A methionine lies on the surface of a helix in our target, a UspA domain-containing protein from Natrialbaceae. Other nonpolar side chains sit nearby, and glutamates border them. This is the site our binder, a nanobody, is modelled to cover.

Target sequence: MVIIAAVDQTEPNDDVVREGRRLADAFGAPLHVVHALDRSTFIELERGQVEDEGETVPLEEVRGMGQTIASEALERIGVEGTPVGLVGEPAEEIIDYADRNDASHIVLGGRSRSPVGKALFGSVTQSVLLNTSRPVVSVHNEEA

Starting nanobody: EVQLVESGGGLVQAGGSLRLSCVASGIDVEKRLMAWYRQPPGNERDWVATIFRDYIFYADSVKGRFTVSRDNAKNTLYLQMNSLEPEDTATYYCWDYYENIWGQGTLVTVSS

The two are predicted to dock like this:
């Protein structure tokens, strides 16, 4: 049983990781901080390239980049946890990882305020919310 | 706000060299996942190279000829292009993964 905190470079991650650590402490469970890199973004930007040449960026290296992003989130706030890099469509990979590890909770960034006052959900957070049966904790980021 | 500005493009003879710059504001190039892309005339954008921390990757078509580097003090990403060929003719863009922001591009023309 683990607590999963999914971090993203599109918004500040500190509150996500803090809430993840708090839940992990409360449940006596390990904290896994995950970042999923969408290799299809790289492939999509290269779709005019030869498809038969295999991977342009090795899968193992992309996993390492995601792990580094997760590790930096832990280091920034000085808490213990396991950094994990995932590769693929981010919502699917987060849900699959949670299922493989029997996660009790998935912690994600929540709504953010746009310049026009419209609330925004990140597409990854929205997809995870709609597609997992596990409890999701959405951490609001009210600061720009 | 995040802004990326490319420069250093121009006309160069085949076999020559150019160094492109991407000056960033609003982000720290030292810590960002960033990339160079190029768009040949009348074609789609092609990936050229990616840099993140110590991770550096190149497209097979440029490997050994192009080098990505950065100057953290100037908050600038570089693309050193050597042994240029006419097929390298393109508008070159730098890209920031986090914001999904592109620069305006800089044109490189390689004559035979």
């Amino acid at each position: 049983m683990v607590i999963i905190a999914a971090v993203d470079q599109t918004e500040p991650n500190d509150d996500v990781v803090r809430e993840g650590r708090r839940l992990a402490d409360a449940f006596g469970a390990p904290l896994h901080v995950v970042h999923a890199l969408d290799r299809s973004t790289f492939i999509e930007l290269e779709r005019g390239q030869v498809e038969d040449e295999g991977e342009t960026v090795p899968l193992e290296e992309v996993r390492g980049m995601g792990q580094t992003i997760a590790s930096e989130a832990l280091e920034r706030i000085g808490v213990e946890g396991t950094p994990v890099g995932l590769v693929g469509e981010p919502a699917e990979e987060i849900i699959d990882y949670a299922d493989r590890n029997d996660a009790s909770h998935i912690v994600l960034g929540g709504r953010s305020r746009s310049p026009v006052g419209k609330a925004l959900f990140g597409s990854v957070t929205q997809s995870v919310l709609l597609n997992t049966s596990r409890p999701v904790v959405s951490v609001h980021n009210e600061e720009a | 706000e995040v802004q990326l500005v490319e420069s250093g493009g121009g006309l160069v003879q085949a076999g020559g060299s150019l160094r492109l710059s991407c000056v960033a504001s609003g982000i720290d190039v030292e810590k960002r996942l960033m990339a160079w892309y190029r768009q040949p005339p009348g074609n789609e954008r092609d990936w050229v190279a990616t840099i993140f921390r110590d991770y550096i990757f190149y497209a097979d078509s440029v490997k050994g000829r192009f080098t990505v580097s950065r100057d953290n003090a100037k908050n600038t990403l570089y693309l050193q292009m050597n042994s240029l060929e006419p097929e390298d003719t393109a508008t070159y863009y730098c890209w920031d993964y986090y914001e999904n922001i592109w620069g305006q591009g800089t044109l490189v023309t390689v004559s035979s």

Every structure and outcome here is a computed prediction, and none has been tested by experiment. Residues are numbered sequentially along each chain, without an antibody numbering scheme.

At the start, the binder's CDR2 faces that methionine, M65. Binder F52, Y55 and F57 all touch it, while R53 forms a salt bridge with target E72. In CDR1, L33 meets target F42 and M65. Framework W47 lies against target loop residues T56 and V57, and CDR3 reaches target L37, Q9 and T10.

The first design combines F52→S and F57→L in CDR2, which are predicted to render the binder less potent. Before, F52 rests on target M65, T68 and I69, and F57 on target V57, E61 and M65. Afterward the binder has no reliable placement. Losing aromatic surface is a plausible cause, but we cannot divide the blame. We keep the starting design.

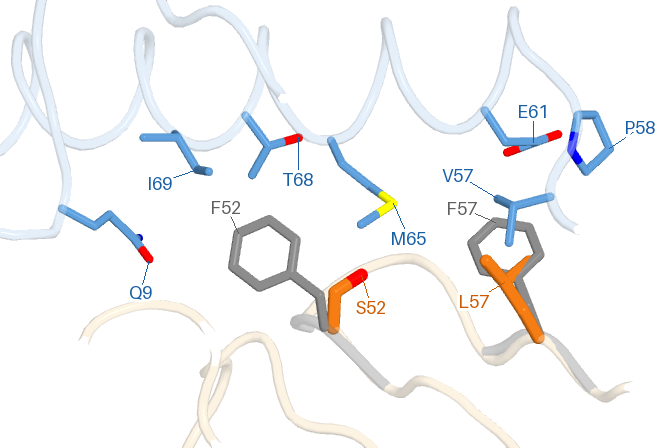
F52→S and F57→L, laid onto the earlier pose near target V57, E61, M65, T68 and I69, with old side chains gray, new ones orange and target residues blue. Only one of the repeated predictions is pictured each time, with dashes for its possible hydrogen bonds; some don't hold up in repeat predictions, and the text doesn't count them.

Pairing F52→S with Y98→D in CDR3 disfavors predicted binding. Y98 had touched target Q9 and T10 and hydrogen bonded to the Q9 backbone, while F52 had covered the helix. The new pose is too uncertain to interpret. Both designs so far share F52→S, which makes it a suspect, though neither tests it alone.

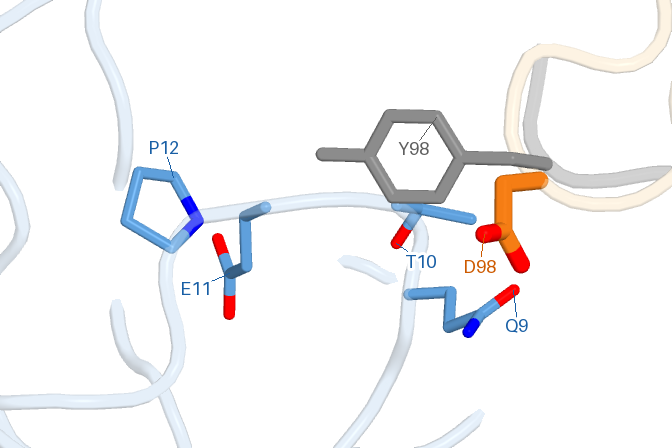
Y98→D, overlaid on the earlier pose beside target Q9, T10 and E11.

Against the target, Y97→F with Y98→A makes for a better predicted binder. F97, without the tyrosine hydroxyl, keeps the contact with target L37 and adds T41. A98 still touches target Q9 but gives up T10 and the backbone hydrogen bond, so that bond appears dispensable. Either CDR3 mutation could supply the gain. Both carry forward in the best design so far.

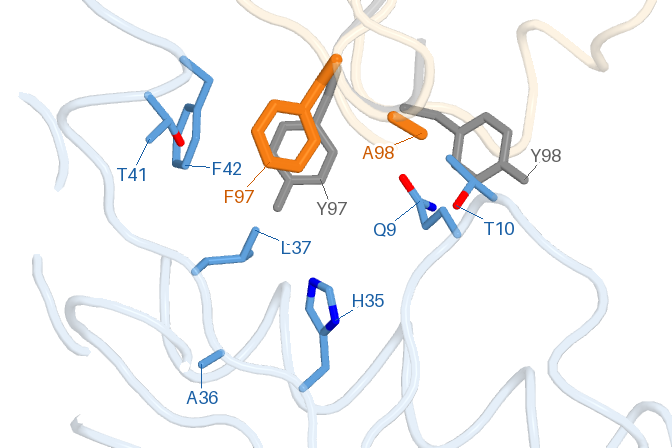
Y97→F and Y98→A, with target Q9, T10, L37 and T41.

Y55→V in CDR2 is expected to render the binder less potent. In the best design so far, the tyrosine lies across target E61 and M65. Valine reaches only M65, and binder L33 loses its own contact with that methionine. A short, branched side chain probably covers too little of the helix.

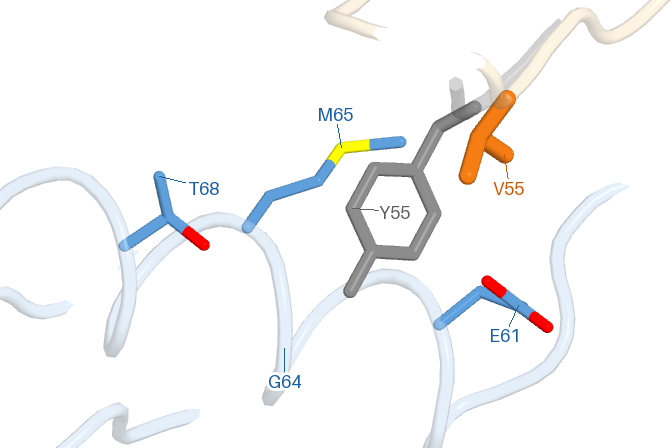
Y55→V, facing target E61, G64, M65 and T68.

T50→N within CDR2 strongly disfavors modelled binding. The threonine hydrogen bonds to the backbone of target F42, whereas the asparagine design cannot be placed with confidence. Asparagine can form hydrogen bonds too, but its amide has a different geometry and may be too polar beside a phenylalanine.

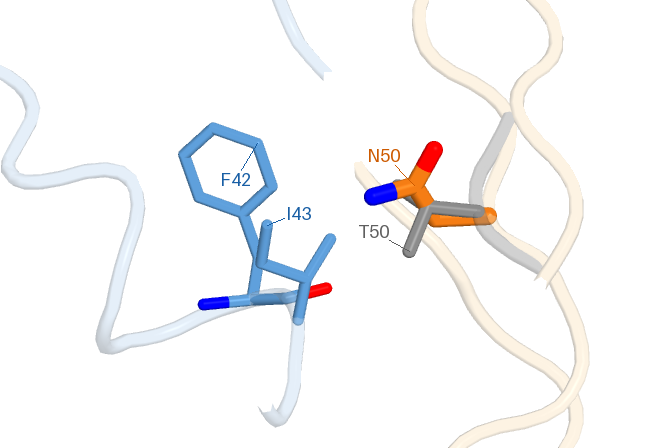
T50→N, superimposed on the earlier pose next to target F42 and I43.

F52→M makes for a far worse predicted binder. The ring's packing against target M65, T68 and I69 gives way to an uncertain pose. Methionine is hydrophobic but flexible, which suggests that this position needs a particular shape as well as nonpolar surface.

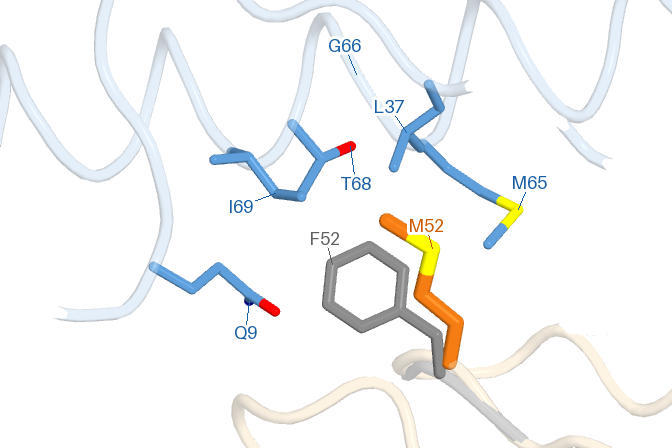
F52→M, laid onto the earlier pose by target M65, T68 and I69.

F52→I renders the binder much less potent in the prediction. Again, no dependable arrangement replaces the phenylalanine's contacts with the helix. Isoleucine is less flexible than methionine, but it branches near the backbone and presumably cannot imitate a flat ring. F52 stays.

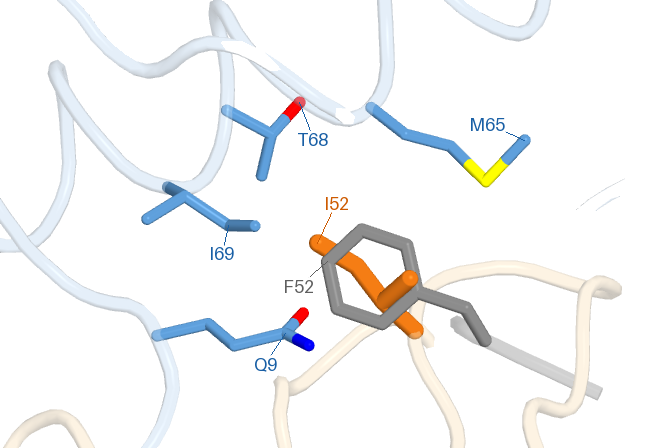
F52→I, opposite target M65, T68 and I69.

Y55→W within CDR2 favors predicted binding. Where tyrosine touched target E61 and M65, tryptophan also covers G64 and T68 and hydrogen bonds to E61. Binder W47 loses its contact with target T56. Glycine has no side chain, so G64 likely leaves room for the broad indole to lie against the helix, with its NH available to the glutamate. W55 joins the best design so far.

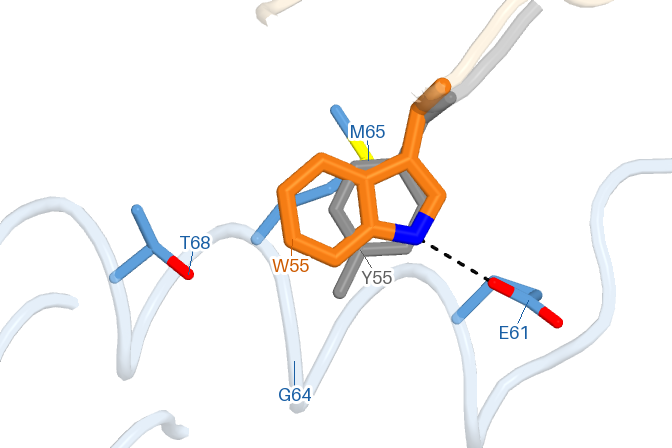
Y55→W, alongside target E61, G64, M65 and T68.

Together, R32→K in CDR1 and F57→Y in CDR2 make for a far worse modelled binder. R32 had leaned on target Q9, and F57 on target V57, E61 and M65. The mutated binder finds no convincing pose. Both mutations look conservative, and the contacts do not tell us which is responsible.

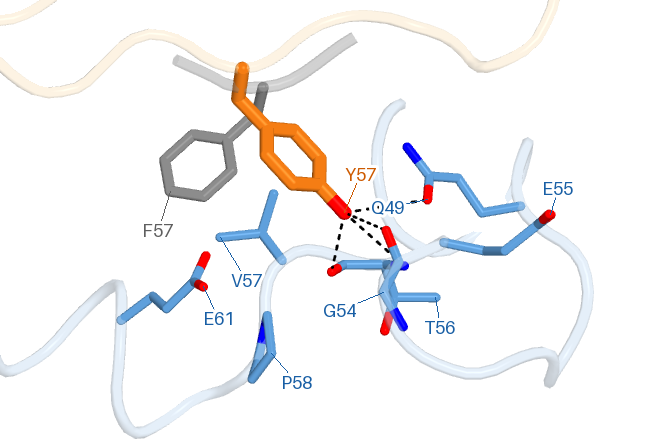
F57→Y, near target T56, V57, P58 and E61.

T50→L is predicted to render the binder more potent. The threonine both touches target F42 and hydrogen bonds to its backbone. Leucine gives up the bond and spans target F42 and M65. Its neighbors adjust: binder L33 leaves those same residues, and framework Y37 takes over from W47 in bonding to the F42 backbone. Binder W47 also regains target T56, and F57 reaches target P58. Taken with the asparagine result, this suggests that nonpolar bulk is worth more here than a polar group. We keep L50.

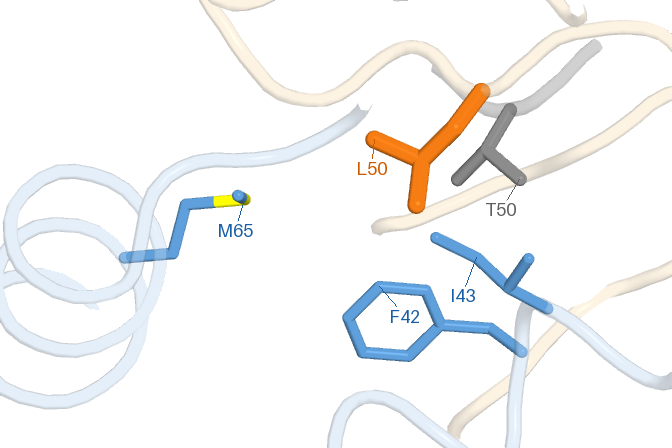
T50→L, with target F42, I43 and M65.

F52→Q within the binding region strongly disfavors computed binding. The phenylalanine had rested on target M65, T68 and I69, and with glutamine the binder's position is unresolved. A flexible polar amide seems a poor match for this largely nonpolar patch.

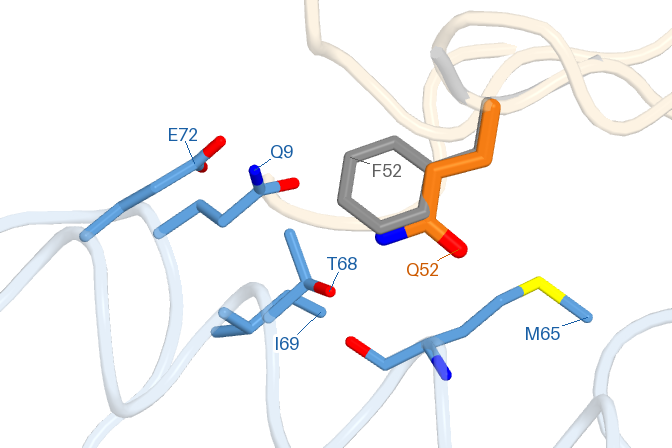
F52→Q, overlaid on the earlier pose near target M65, T68, I69 and E72.

Against the target, R53→S makes for a far worse predicted binder. The salt bridge to target E72 disappears, and serine makes no lasting contact in its place. Farther away, binder Y37 and W95 lose target F42, and W47 loses target I43. The long, positive arginine may therefore help hold the whole nanobody in position.

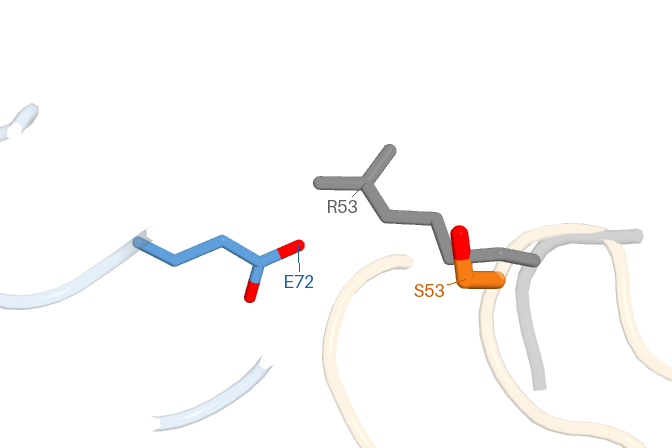
R53→S, across from target E72.

F57→I is expected to render the binder much less potent. Phenylalanine sits against target V57, P58 and E61, while isoleucine only grazes V57, E61 and M65. Other contacts vanish too, including the hydrogen bond from the binder's K31 backbone to target Q9. The ring probably fills the space between loop and helix in a way isoleucine cannot.

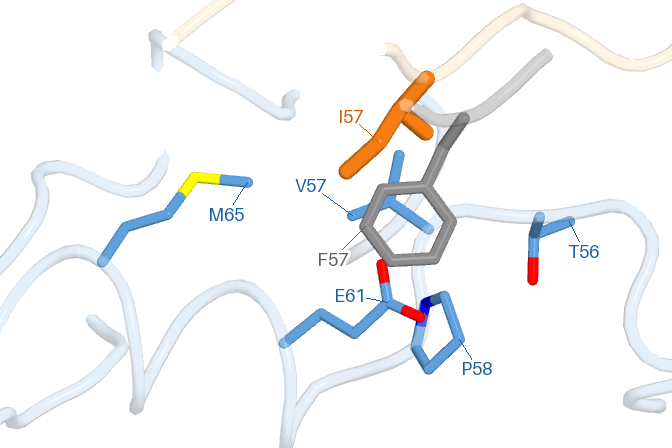
F57→I, beside target V57, P58, E61 and M65.

Combining F52→Y in CDR2 with F97→M in CDR3 favors predicted binding. Y52 preserves the packing on target M65, T68 and I69 and adds a hydrogen bond to E72. M97 holds target L37 but releases T41 and F42. Elsewhere, binder L33 regains target F42, D46 meets target E44, and Y37 shifts its hydrogen bond from the backbone of target F42 to that of T41. The new hydroxyl is an attractive explanation, but no design isolates it. Both mutations enter the best design so far.

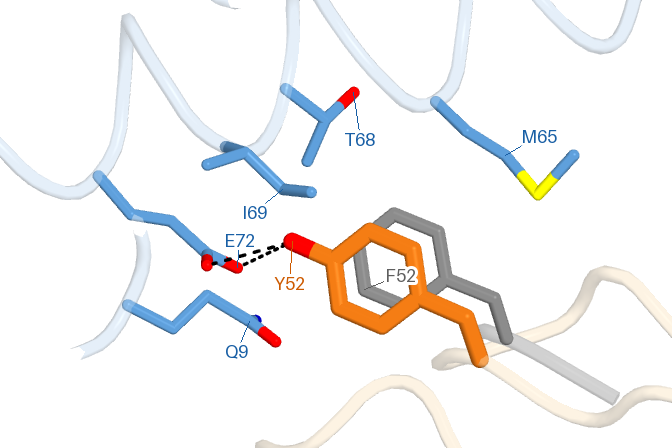
F52→Y, facing target M65, T68, I69 and E72.

Y52→L makes for a far worse binder in the prediction. Leucine still touches target M65, T68 and I69, but it cannot hydrogen bond to E72. Binder F57 trades target P58 for M65, D46 loses target E44, and D60 loses its hydrogen bond to target T56. Notice that touching the same residues need not mean fitting them equally well. The missing ring and the missing hydroxyl may both matter.

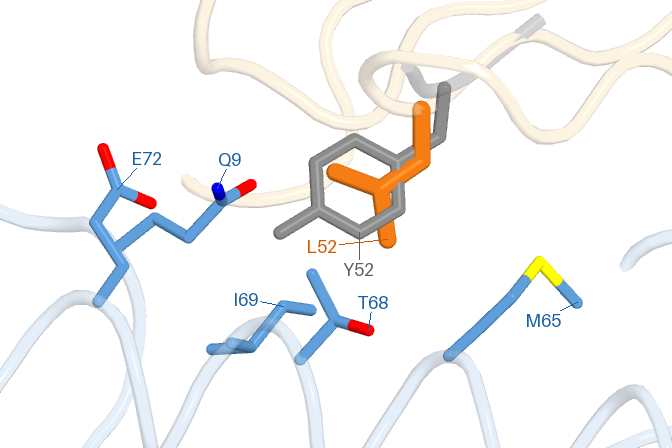
Y52→L, with target M65, T68, I69 and E72.

W55→R is modelled to render the binder much less potent. Arginine forms a salt bridge with target E61 and still touches G64 and M65, but the packing on E61 and T68 is gone. Binder D46 also loses target E44 and L45, although L33 gains target M65 and Y37 gains target I43. A charge pair apparently cannot compensate for the broad face of the indole.

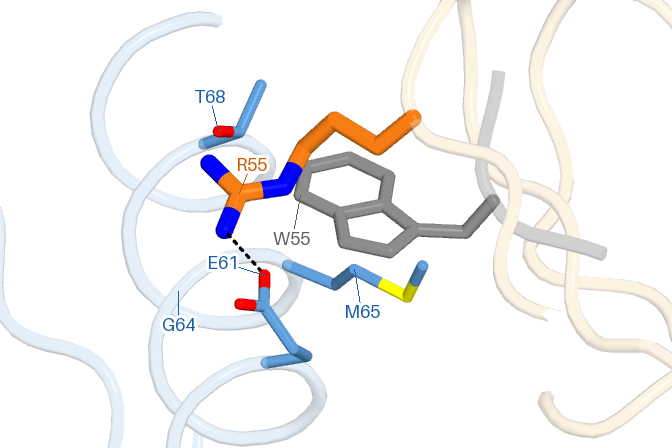
W55→R, opposite target E61, G64, M65 and T68.

A98→R within CDR3 strongly disfavors predicted binding. Alanine sits against target Q9, and arginine leaves the binder without a trustworthy pose. Size alone is an incomplete explanation, since the starting tyrosine fits here. The contacts leave the cause open.

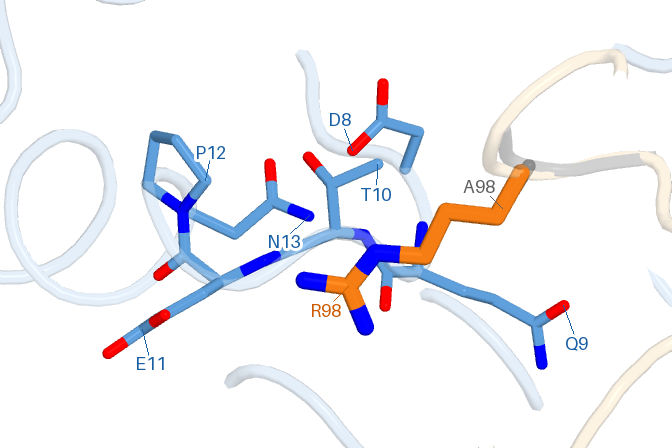
A98→R, superimposed on the earlier pose by target D8, Q9, T10 and E11.

Against the target, Y52→W makes for a far worse predicted binder. Tyrosine covers target M65, T68 and I69 and bonds to E72, whereas the tryptophan design settles on no clear pose. Being aromatic is evidently not enough, and the fused rings may be too large for this position.

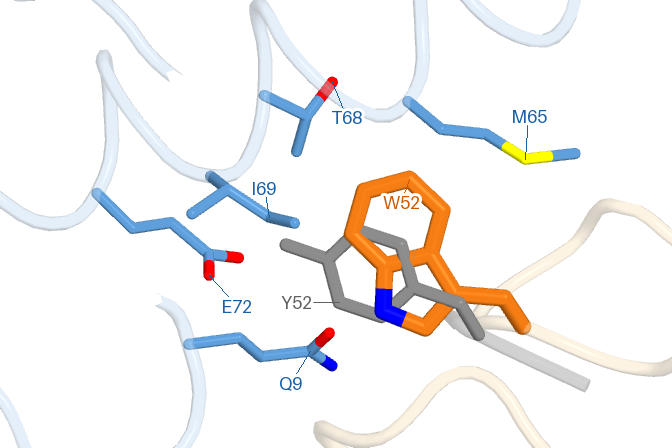
Y52→W, near target M65, T68, I69 and E72.

The best design overall differs from the start by T50→L, F52→Y, Y55→W, Y97→M and Y98→A. It is predicted to bind far better than the starting nanobody, and its interface is modelled with confidence.

Final nanobody: EVQLVESGGGLVQAGGSLRLSCVASGIDVEKRLMAWYRQPPGNERDWVALIYRDWIFYADSVKGRFTVSRDNAKNTLYLQMNSLEPEDTATYYCWDMAENIWGQGTLVTVSS

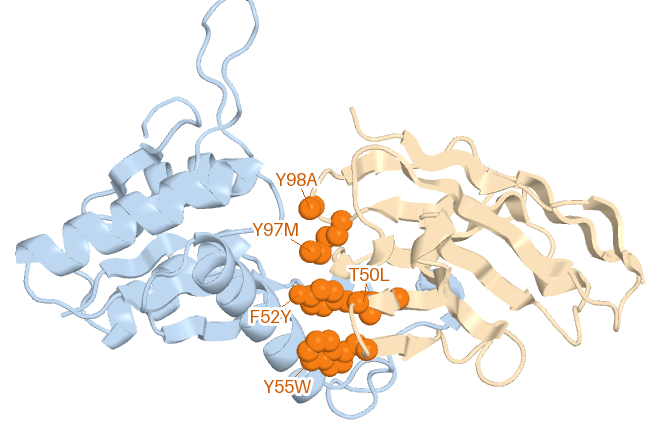
The final complex, with the target pale blue, the binder pale orange and the side chains that differ from the start as orange spheres.

What does this target want from a binder? The predictions favor a CDR2 that covers the surface around target M65 with well-fitted hydrophobic groups and offers polar partners to the glutamates at either end. Binder position 52 prefers a single aromatic ring, phenylalanine or tyrosine, and tyrosine can also bond to target E72. Position 55 does best with tryptophan, lying over target G64 and bonding to E61. Leucine at 50 joins target F42 and M65, arginine at 53 pairs with target E72, and phenylalanine at 57 meets target V57, P58 and E61. In CDR3, methionine at 97 against target L37 and alanine at 98 against target Q9 suit the best design, though neither is tested alone.

The predictions disfavor nonaromatic side chains or tryptophan at binder position 52, valine or arginine at 55, asparagine at 50, serine at 53, isoleucine at 57 and arginine at 98. Although the site is acidic, neither added arginine helps, so fitting the shape of each patch appears to count for more than adding positive charge.